# A minibinder against a carboxymuconolactone decarboxylase-like protein

Our target was a bacterial carboxymuconolactone decarboxylase-like domain-containing protein: MAHFPIQDYEHVTDPKVKAVYEEIRTELGFGMVPNLFKSMASNPDFLEASWKKFRSIILQGDVPRTIKEMIGVAISQANQSQYALQVHLHGLSALGISEEVLQMLVADFDNCPLPEREKAVIRFGLLAATKPRHLKDIHYQQLEELGLDSAEIFELITTANLFTEVNQYTDAIALEIDQL

Our starting point was a minibinder of 94 residues: MDEKTRRKLRRPAEILKENLSEEQIAELIRRLRAGEEATPEALGVKPPKGQFLLAKLISQLISRARKRGLKVEPNGRGKFPPEYIEEIEKILRS

Structure prediction before any mutation:
């Protein structure tokens, strides 16, 4: 059971929380508000800031959302973060990624049927999250040679940081898996 | 259409081109112009490579449209700028 209240939309009275929930419902693509955001509703300013950060990095960036969600799978797998893992897998399924690819992504990433360019990008995101001090000039140069510009590389770093924060937060509060 | 958007659409489209038939390309463009969802199932795109490449292109379209403040659903339903669709069609049929 989660350590903070999960506030369902029907019971929200704060107008800021209502407005943020409506944006999430419309823009995230699940047709509902994940428990991640519902757990923040007792702190309306924090909820709003958290949602806007998520939207800016994940939904509006220069790197395709499919790649960012796959980075999220890799990070959540490495951190054994079950809440976040399930949300990322659901998001990828909703984006059209087949169950076969999702199973390989989790169980055997190196043999996952993705192009090698995308695997290199996902590995960079994972490394940024799990061993950031191991990122060296050569890692950045490899991405540039694959055609990523500095804004895209910045997005990979911020994506990795955001999903790490989500893993830590949702694990720390024992957040229950959404009924998607 | 700015140069960054052209670049972001070009590469995914070039890669996808080699994984679609002419019939699949025509159906993709028709759906994009109509504001309809262009899923692997709807296009008859077989897993795993073709599905990934299609999802990547659609995700890039959504991302670029949203940076302009346009309302496009996360599944790709909605109206994309005609110039984006024209650029993609040009590449896919080149």

Picture the site. The binder's third helix lay across the target's Pro64 and set a phenylalanine against a largely hydrophobic patch around Met70 and Leu114. The binder's first helix offered positive charges to the target's Asp62, Asp149 and Glu152, while a binder loop rested on target Leu28 and Gly29.

Every structure and every change in binding here was computed, and none was measured in the lab. Each design was made from the best one so far, which I'll call the working design.

## The first helix and the edges of the site

We began with K4F, at a lysine in the binder's first helix that formed a salt bridge with target Asp62. This design's predicted binding was weaker than that of the starting design. It could not be placed on the target with confidence, so its contacts were uncertain. Phenylalanine carries no charge, and losing the attraction to Asp62 was a plausible cause.

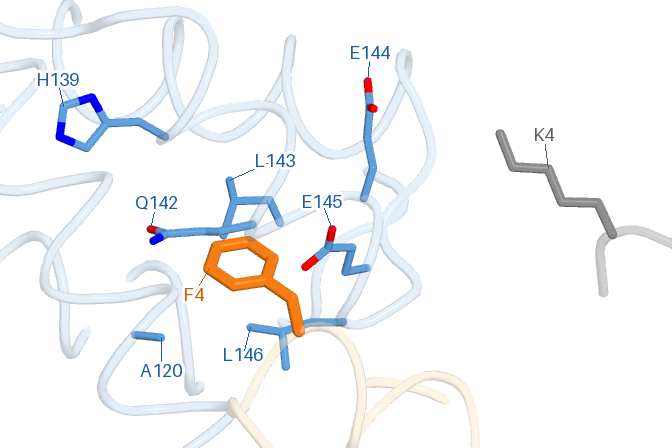
K4F is laid onto the earlier design's pose, with the old side chain gray, the new one orange, and target residues including His139, Gln142 and Leu143 blue. Here and below, any dashes link polar atoms that lie close in one sampled model; some don't hold up in repeat predictions, and the text doesn't count them.

Next came E41K, at a loop glutamate with no consistent target contact. The modelled complex was likely far tighter, and this became the working design. Binder Lys41 made a backbone-to-backbone hydrogen bond with target Gly96, and nearby binder Thr39 settled against target Leu95 and Gly96, although binder Phe52 gave up some packing. Because the new bond used the backbone, the charge reversal may have acted indirectly, through the position of the loop.

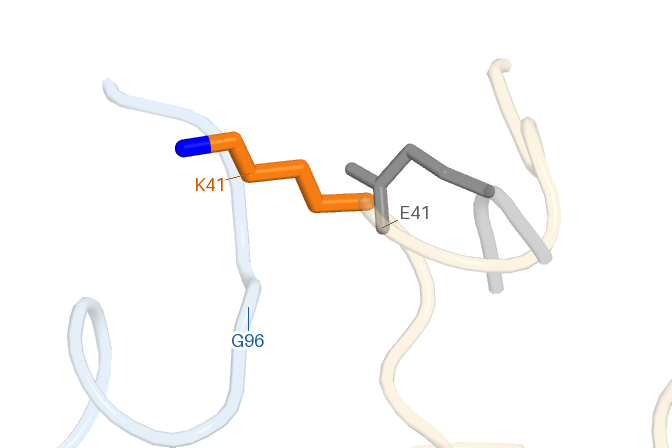
E41K is shown with target Gly96.

R66F and K67R came together in the third helix. Binder Arg66 had hydrogen-bonded to the backbone of target Leu59, while Lys67 touched target Gly61 and paired with Asp62. With these edits, predicted affinity fell. The new phenylalanine lay against target Glu27, Arg55, Leu59 and Gln60, and the new arginine kept the salt bridge and bonded to the backbone of target Gln60. Trading a hydrogen bond for a ring in rather polar surroundings may have been the cost, but neither edit was tried alone.

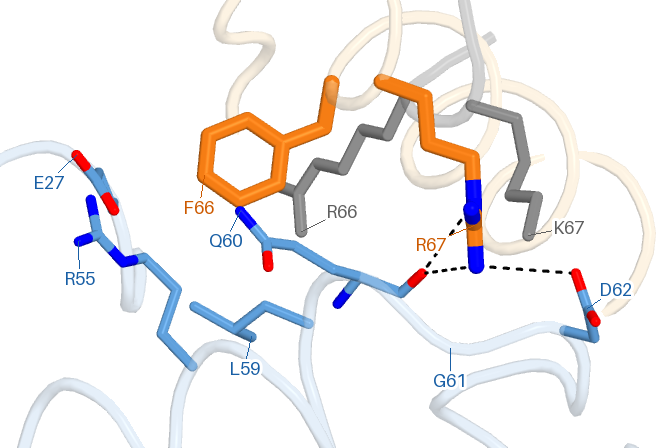
R66F and K67R are shown with target Glu27, Arg55, Leu59, Gln60, Gly61 and Asp62.

T39H changed the loop threonine resting on target Leu95 and Gly96, and P82E changed a fourth-helix proline with no lasting target contact. When both were introduced, predicted binding improved, and both were carried forward. Binder His39 touched just Gly96, and binder Glu82 still made no regular contact. The contacts did not explain this gain or tell us which edit supplied it.

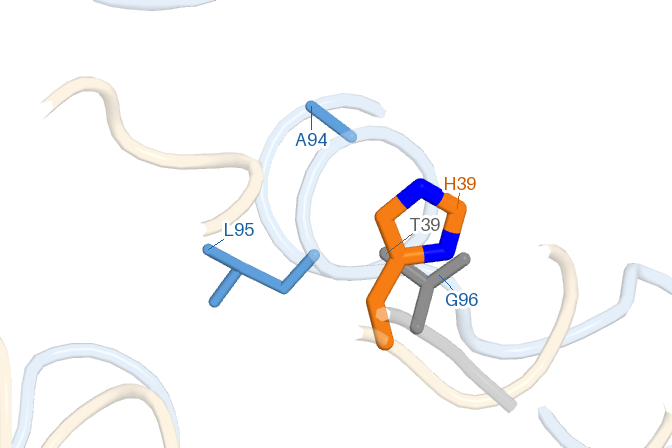
T39H is shown with target Ala94, Leu95 and Gly96.

## The third helix and the hydrophobic patch

P48W and F52W put tryptophans into the third helix. The proline had touched target Val101 and Met104, and the phenylalanine had nestled among target Met70, Ile97, Val101, Pro113 and Leu114. The prediction was that binding would weaken sharply with this pair. Binder Trp48 met target Val101, Cys112, Pro113 and Leu114, while Trp52 met Thr66, Met70 and Leu114 but missed Ile97. Binder Arg11 also lost its salt bridge to target Glu118. Together, the larger rings probably changed how the helix was seated.

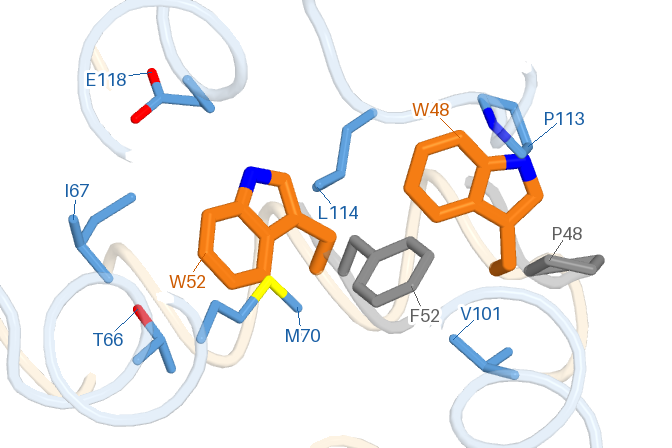
P48W and F52W are shown with target residues including Thr66, Met70, Val101, Pro113 and Leu114.

A55G removed just a methyl group, from an alanine lying against target Ile97. The edit hurt predicted binding badly. The glycine only grazed target Thr66, binder Phe52 lost target Ile97, and binder Lys56 lost target Ile67. Notice how much followed from so small an edit. The methyl probably filled a snug space, and glycine's flexibility may also have weakened the helix.

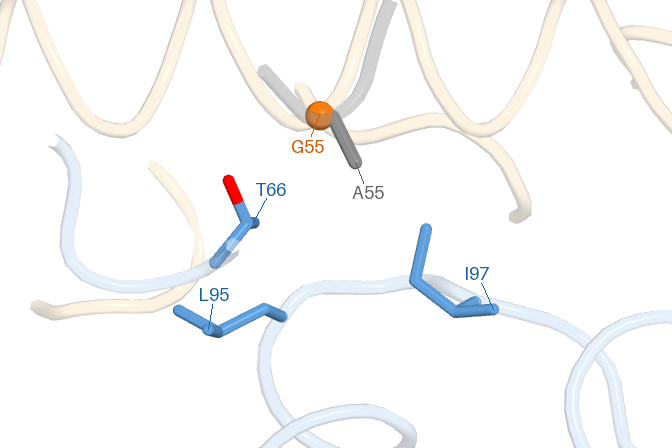
A55G is shown with target Thr66, Leu95 and Ile97.

Then came Q51L with R66Y. Binder Gln51 had hydrogen-bonded to the backbone and side chain of target Ser98 and touched Val101, while binder Arg66 held the backbone of target Leu59. This design's computed binding was far weaker than the working design's. The leucine touched target Ile97 instead, and the tyrosine bonded to the backbone of target Glu27 and lay along Leu59 and Gln60. Binder Pro48 also parted from Val101. Losing hold of that valine may have mattered, though the tyrosine could have shared the blame.

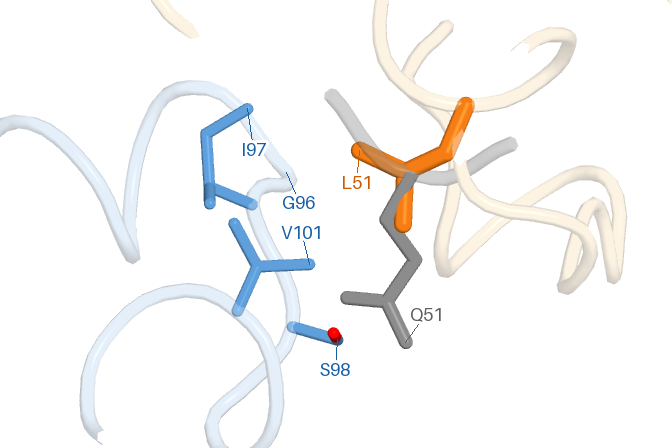
Q51L is shown with target Gly96, Ile97, Ser98 and Val101.

Q51N shortened the same glutamine, alongside K8R at a first-helix lysine paired with target Glu152. The modelled complex was likely much looser. The arginine kept that salt bridge and added a bond to the backbone of target Gly147. The asparagine bonded to the backbones of target Gly96 and Ser98 but did not reach Val101. Meanwhile, binder Lys41 lost its bond to Gly96, and binder Pro48 left target Val101 and Met104. The new hydrogen bonds apparently could not make up for what the pair disturbed.

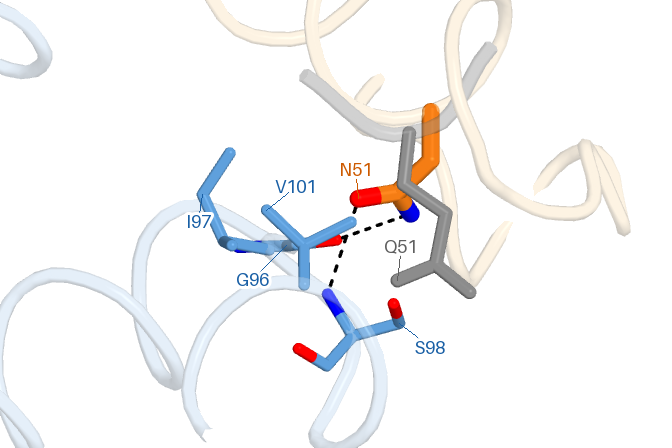
Q51N is shown with target Gly96, Ile97, Ser98 and Val101.

## The flanking loops and the middle of the third helix

K4M was paired with P74V. In the working design, the lysine formed salt bridges with target Asp62 and Asp149, and the loop proline touched target Gly29. Through these edits, expected affinity fell. The valine reached target Ala94 and Leu95 as well as Gly29, but the methionine merely brushed Asp149. As with K4F, the missing positive charge was a likely cause, although here it was not isolated.

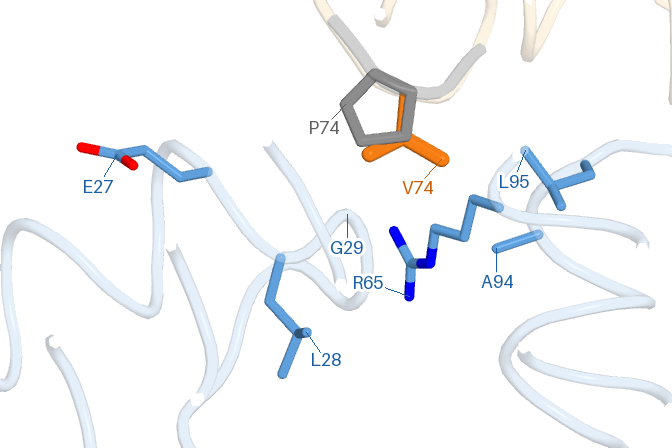
P74V is shown with target Glu27, Leu28, Gly29, Arg65, Ala94 and Leu95.

S59N and R66K changed a serine resting on target Pro64 and the arginine bonded to target Leu59. When they entered the working design, predicted binding declined steeply. The lysine preserved the backbone bond, and the asparagine touched target Pro64 and Leu95 and hydrogen-bonded to Thr66. Binder Lys56, however, lost target Ile67. Crowding at binder position 59 was one possibility, but the contacts offered no clear explanation.

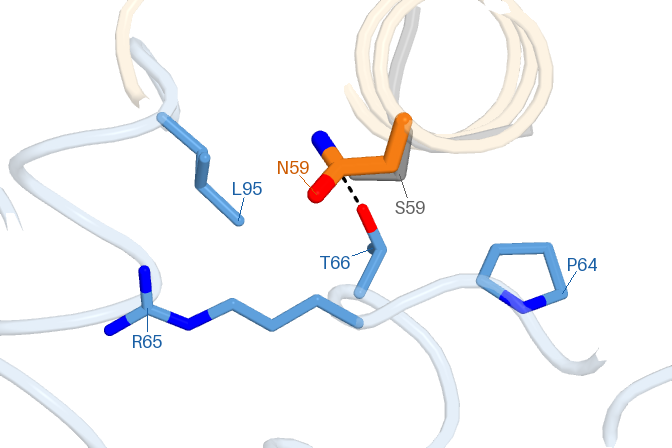
S59N is shown with target Pro64, Arg65, Thr66 and Leu95.

P40L and F52Y altered a loop proline lying on target Gly96 and the phenylalanine in the hydrophobic patch. With both in place, binding was expected to weaken greatly. The leucine scarcely reached Gly96, and binder Lys41 lost its backbone bond there. The tyrosine kept target Met70 and Leu114 but exchanged Ile97, Val101 and Pro113 for Ile67, Pro115 and Glu118. The proline may have been holding the loop in shape, the added hydroxyl may have suited the greasy patch poorly, or both.

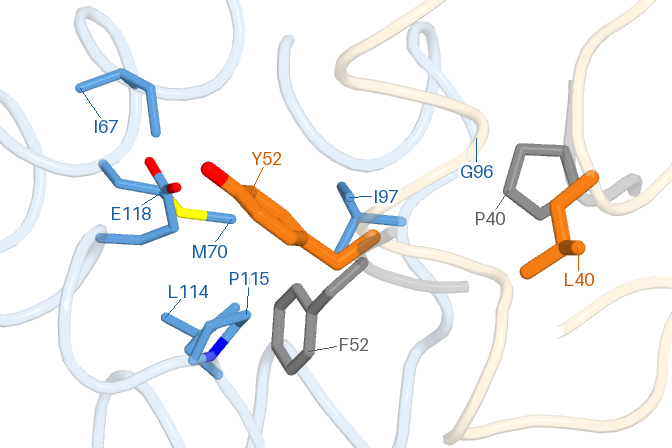
P40L and F52Y are shown with target residues including Ile67, Met70, Gly96, Leu114 and Glu118.

L53M and K56I both sat in the third helix. The leucine had touched target Pro115, and the lysine had leaned on target Ile67 and formed a salt bridge with Glu118. The pair helped predicted binding and joined the working design. The methionine stayed on Pro115, the isoleucine fitted against target Thr66 and Ile67, and binder Lys4 and Lys8 gained contact with target Asp62. Hydrophobic packing may have been worth more here than the salt bridge, which had to compete with water, but the credit belonged to the pair.

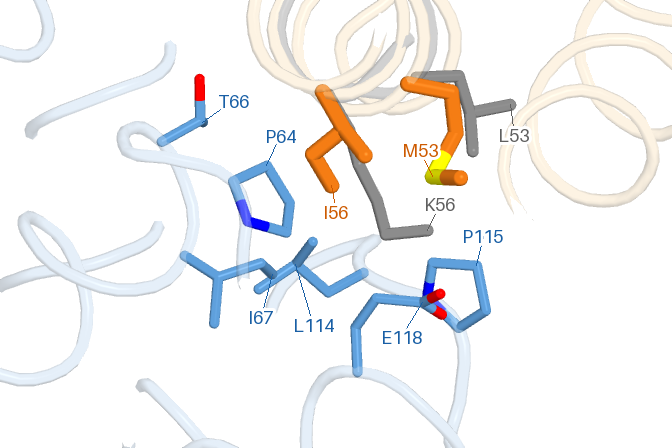
L53M and K56I are shown with target Pro64, Thr66, Ile67, Leu114, Pro115 and Glu118.

## Around the target's Gly29 and Val101

P74M changed the loop proline, which by then lay against target Glu27, Leu28 and Gly29. This design's predicted binding was on par with the working design's, and the edit was not kept. The methionine spread across target Gly29, Phe30, Arg65, Gly91, Ala94 and Leu95. Perhaps the broader contact only offset the loss of proline's rigidity and earlier packing.

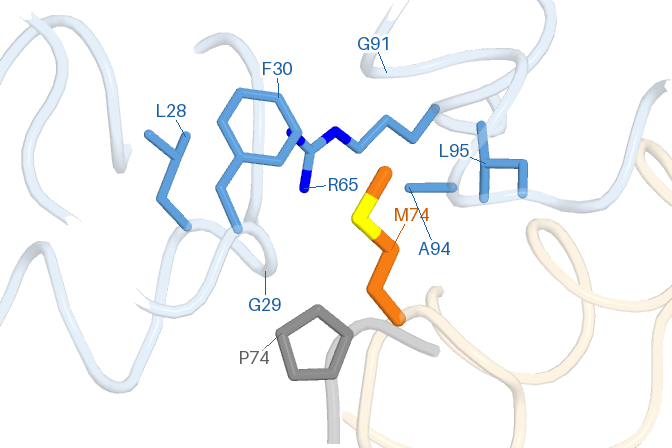
P74M is shown with target residues including Gly29, Phe30, Arg65, Ala94 and Leu95.

F52M replaced the ring in the hydrophobic patch, and S59L replaced a serine that now hydrogen-bonded to target Thr66 as well as touching Pro64. The computed complex was likely far looser. The methionine kept most of the ring's partners but lost target Ile97, as tryptophan and tyrosine had. The leucine touched target Pro64, Arg65 and Leu95, without the bonds to Thr66. Either loss could have contributed.

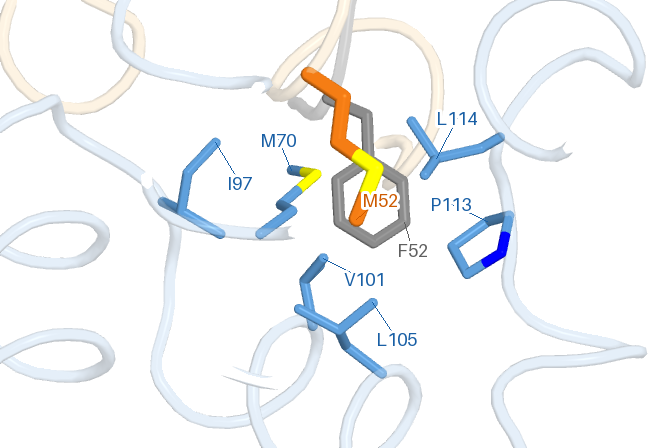
F52M is shown with target Met70, Ile97, Val101, Leu105, Pro113 and Leu114.

Q51M and P74L changed the glutamine at target Ser98 and Val101 and the proline beside target Gly29. With these edits, predicted affinity held steady, and the working design stayed as it was. The leucine touched target Gly29, Arg65 and Leu95. The methionine gave up the hydrogen bonds but still lay against Ser98 and Val101. Since leucine and asparagine at binder position 51 had both missed Val101, reach may have mattered more there than hydrogen bonding.

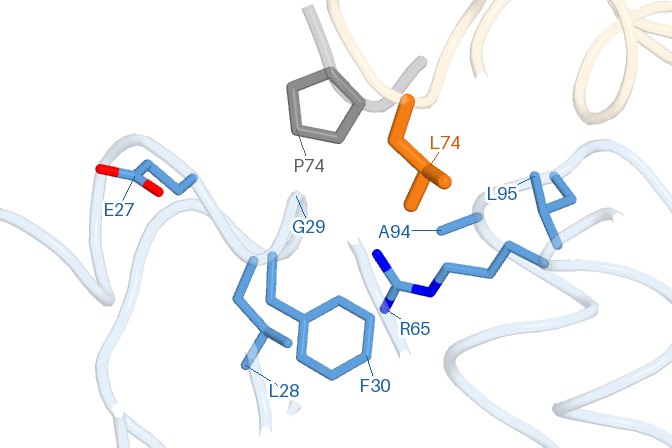
P74L is shown with target residues including Gly29, Arg65 and Leu95.

## The whole interface

The best design carried T39H, E41K, L53M, K56I and P82E. It was predicted to bind far better than the start, and its interface was modelled with confidence.

Here was its sequence: MDEKTRRKLRRPAEILKENLSEEQIAELIRRLRAGEEAHPKALGVKPPKGQFMLAILISQLISRARKRGLKVEPNGRGKFPEEYIEEIEKILRS

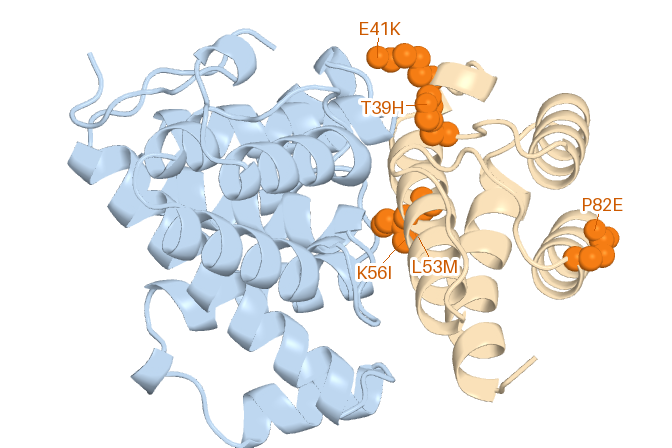
The whole final complex is shown with the target pale blue, the binder pale orange, and side chains that differ from the start as orange spheres.

So what did this target want from a binder? At the centre, the predictions favored a closely fitted hydrophobic helix face: binder Pro48 on target Val101, Phe52 spanning target Met70, Ile97 and Leu114, and a small Ala55 against Ile97. Beside these, they favored binder Met53 and Ile56 as a pair, a long side chain at position 51 that reached Val101, and a small, polar Ser59 next to target Thr66.

Around that centre, they favored positive binder residues, notably Lys4, facing target Asp62, Asp149 and Glu152, and a loop bearing Lys41 whose backbone met target Gly96. Binder position 74 tolerated methionine or leucine without apparent benefit.

The clearest things to avoid were glycine at binder position 55 and an uncharged, hydrophobic residue at position 4. The predictions also went against every design that replaced binder Pro40, Pro48, Phe52, Ser59 or Arg66, although those edits always came in pairs, so each individual warning was less certain.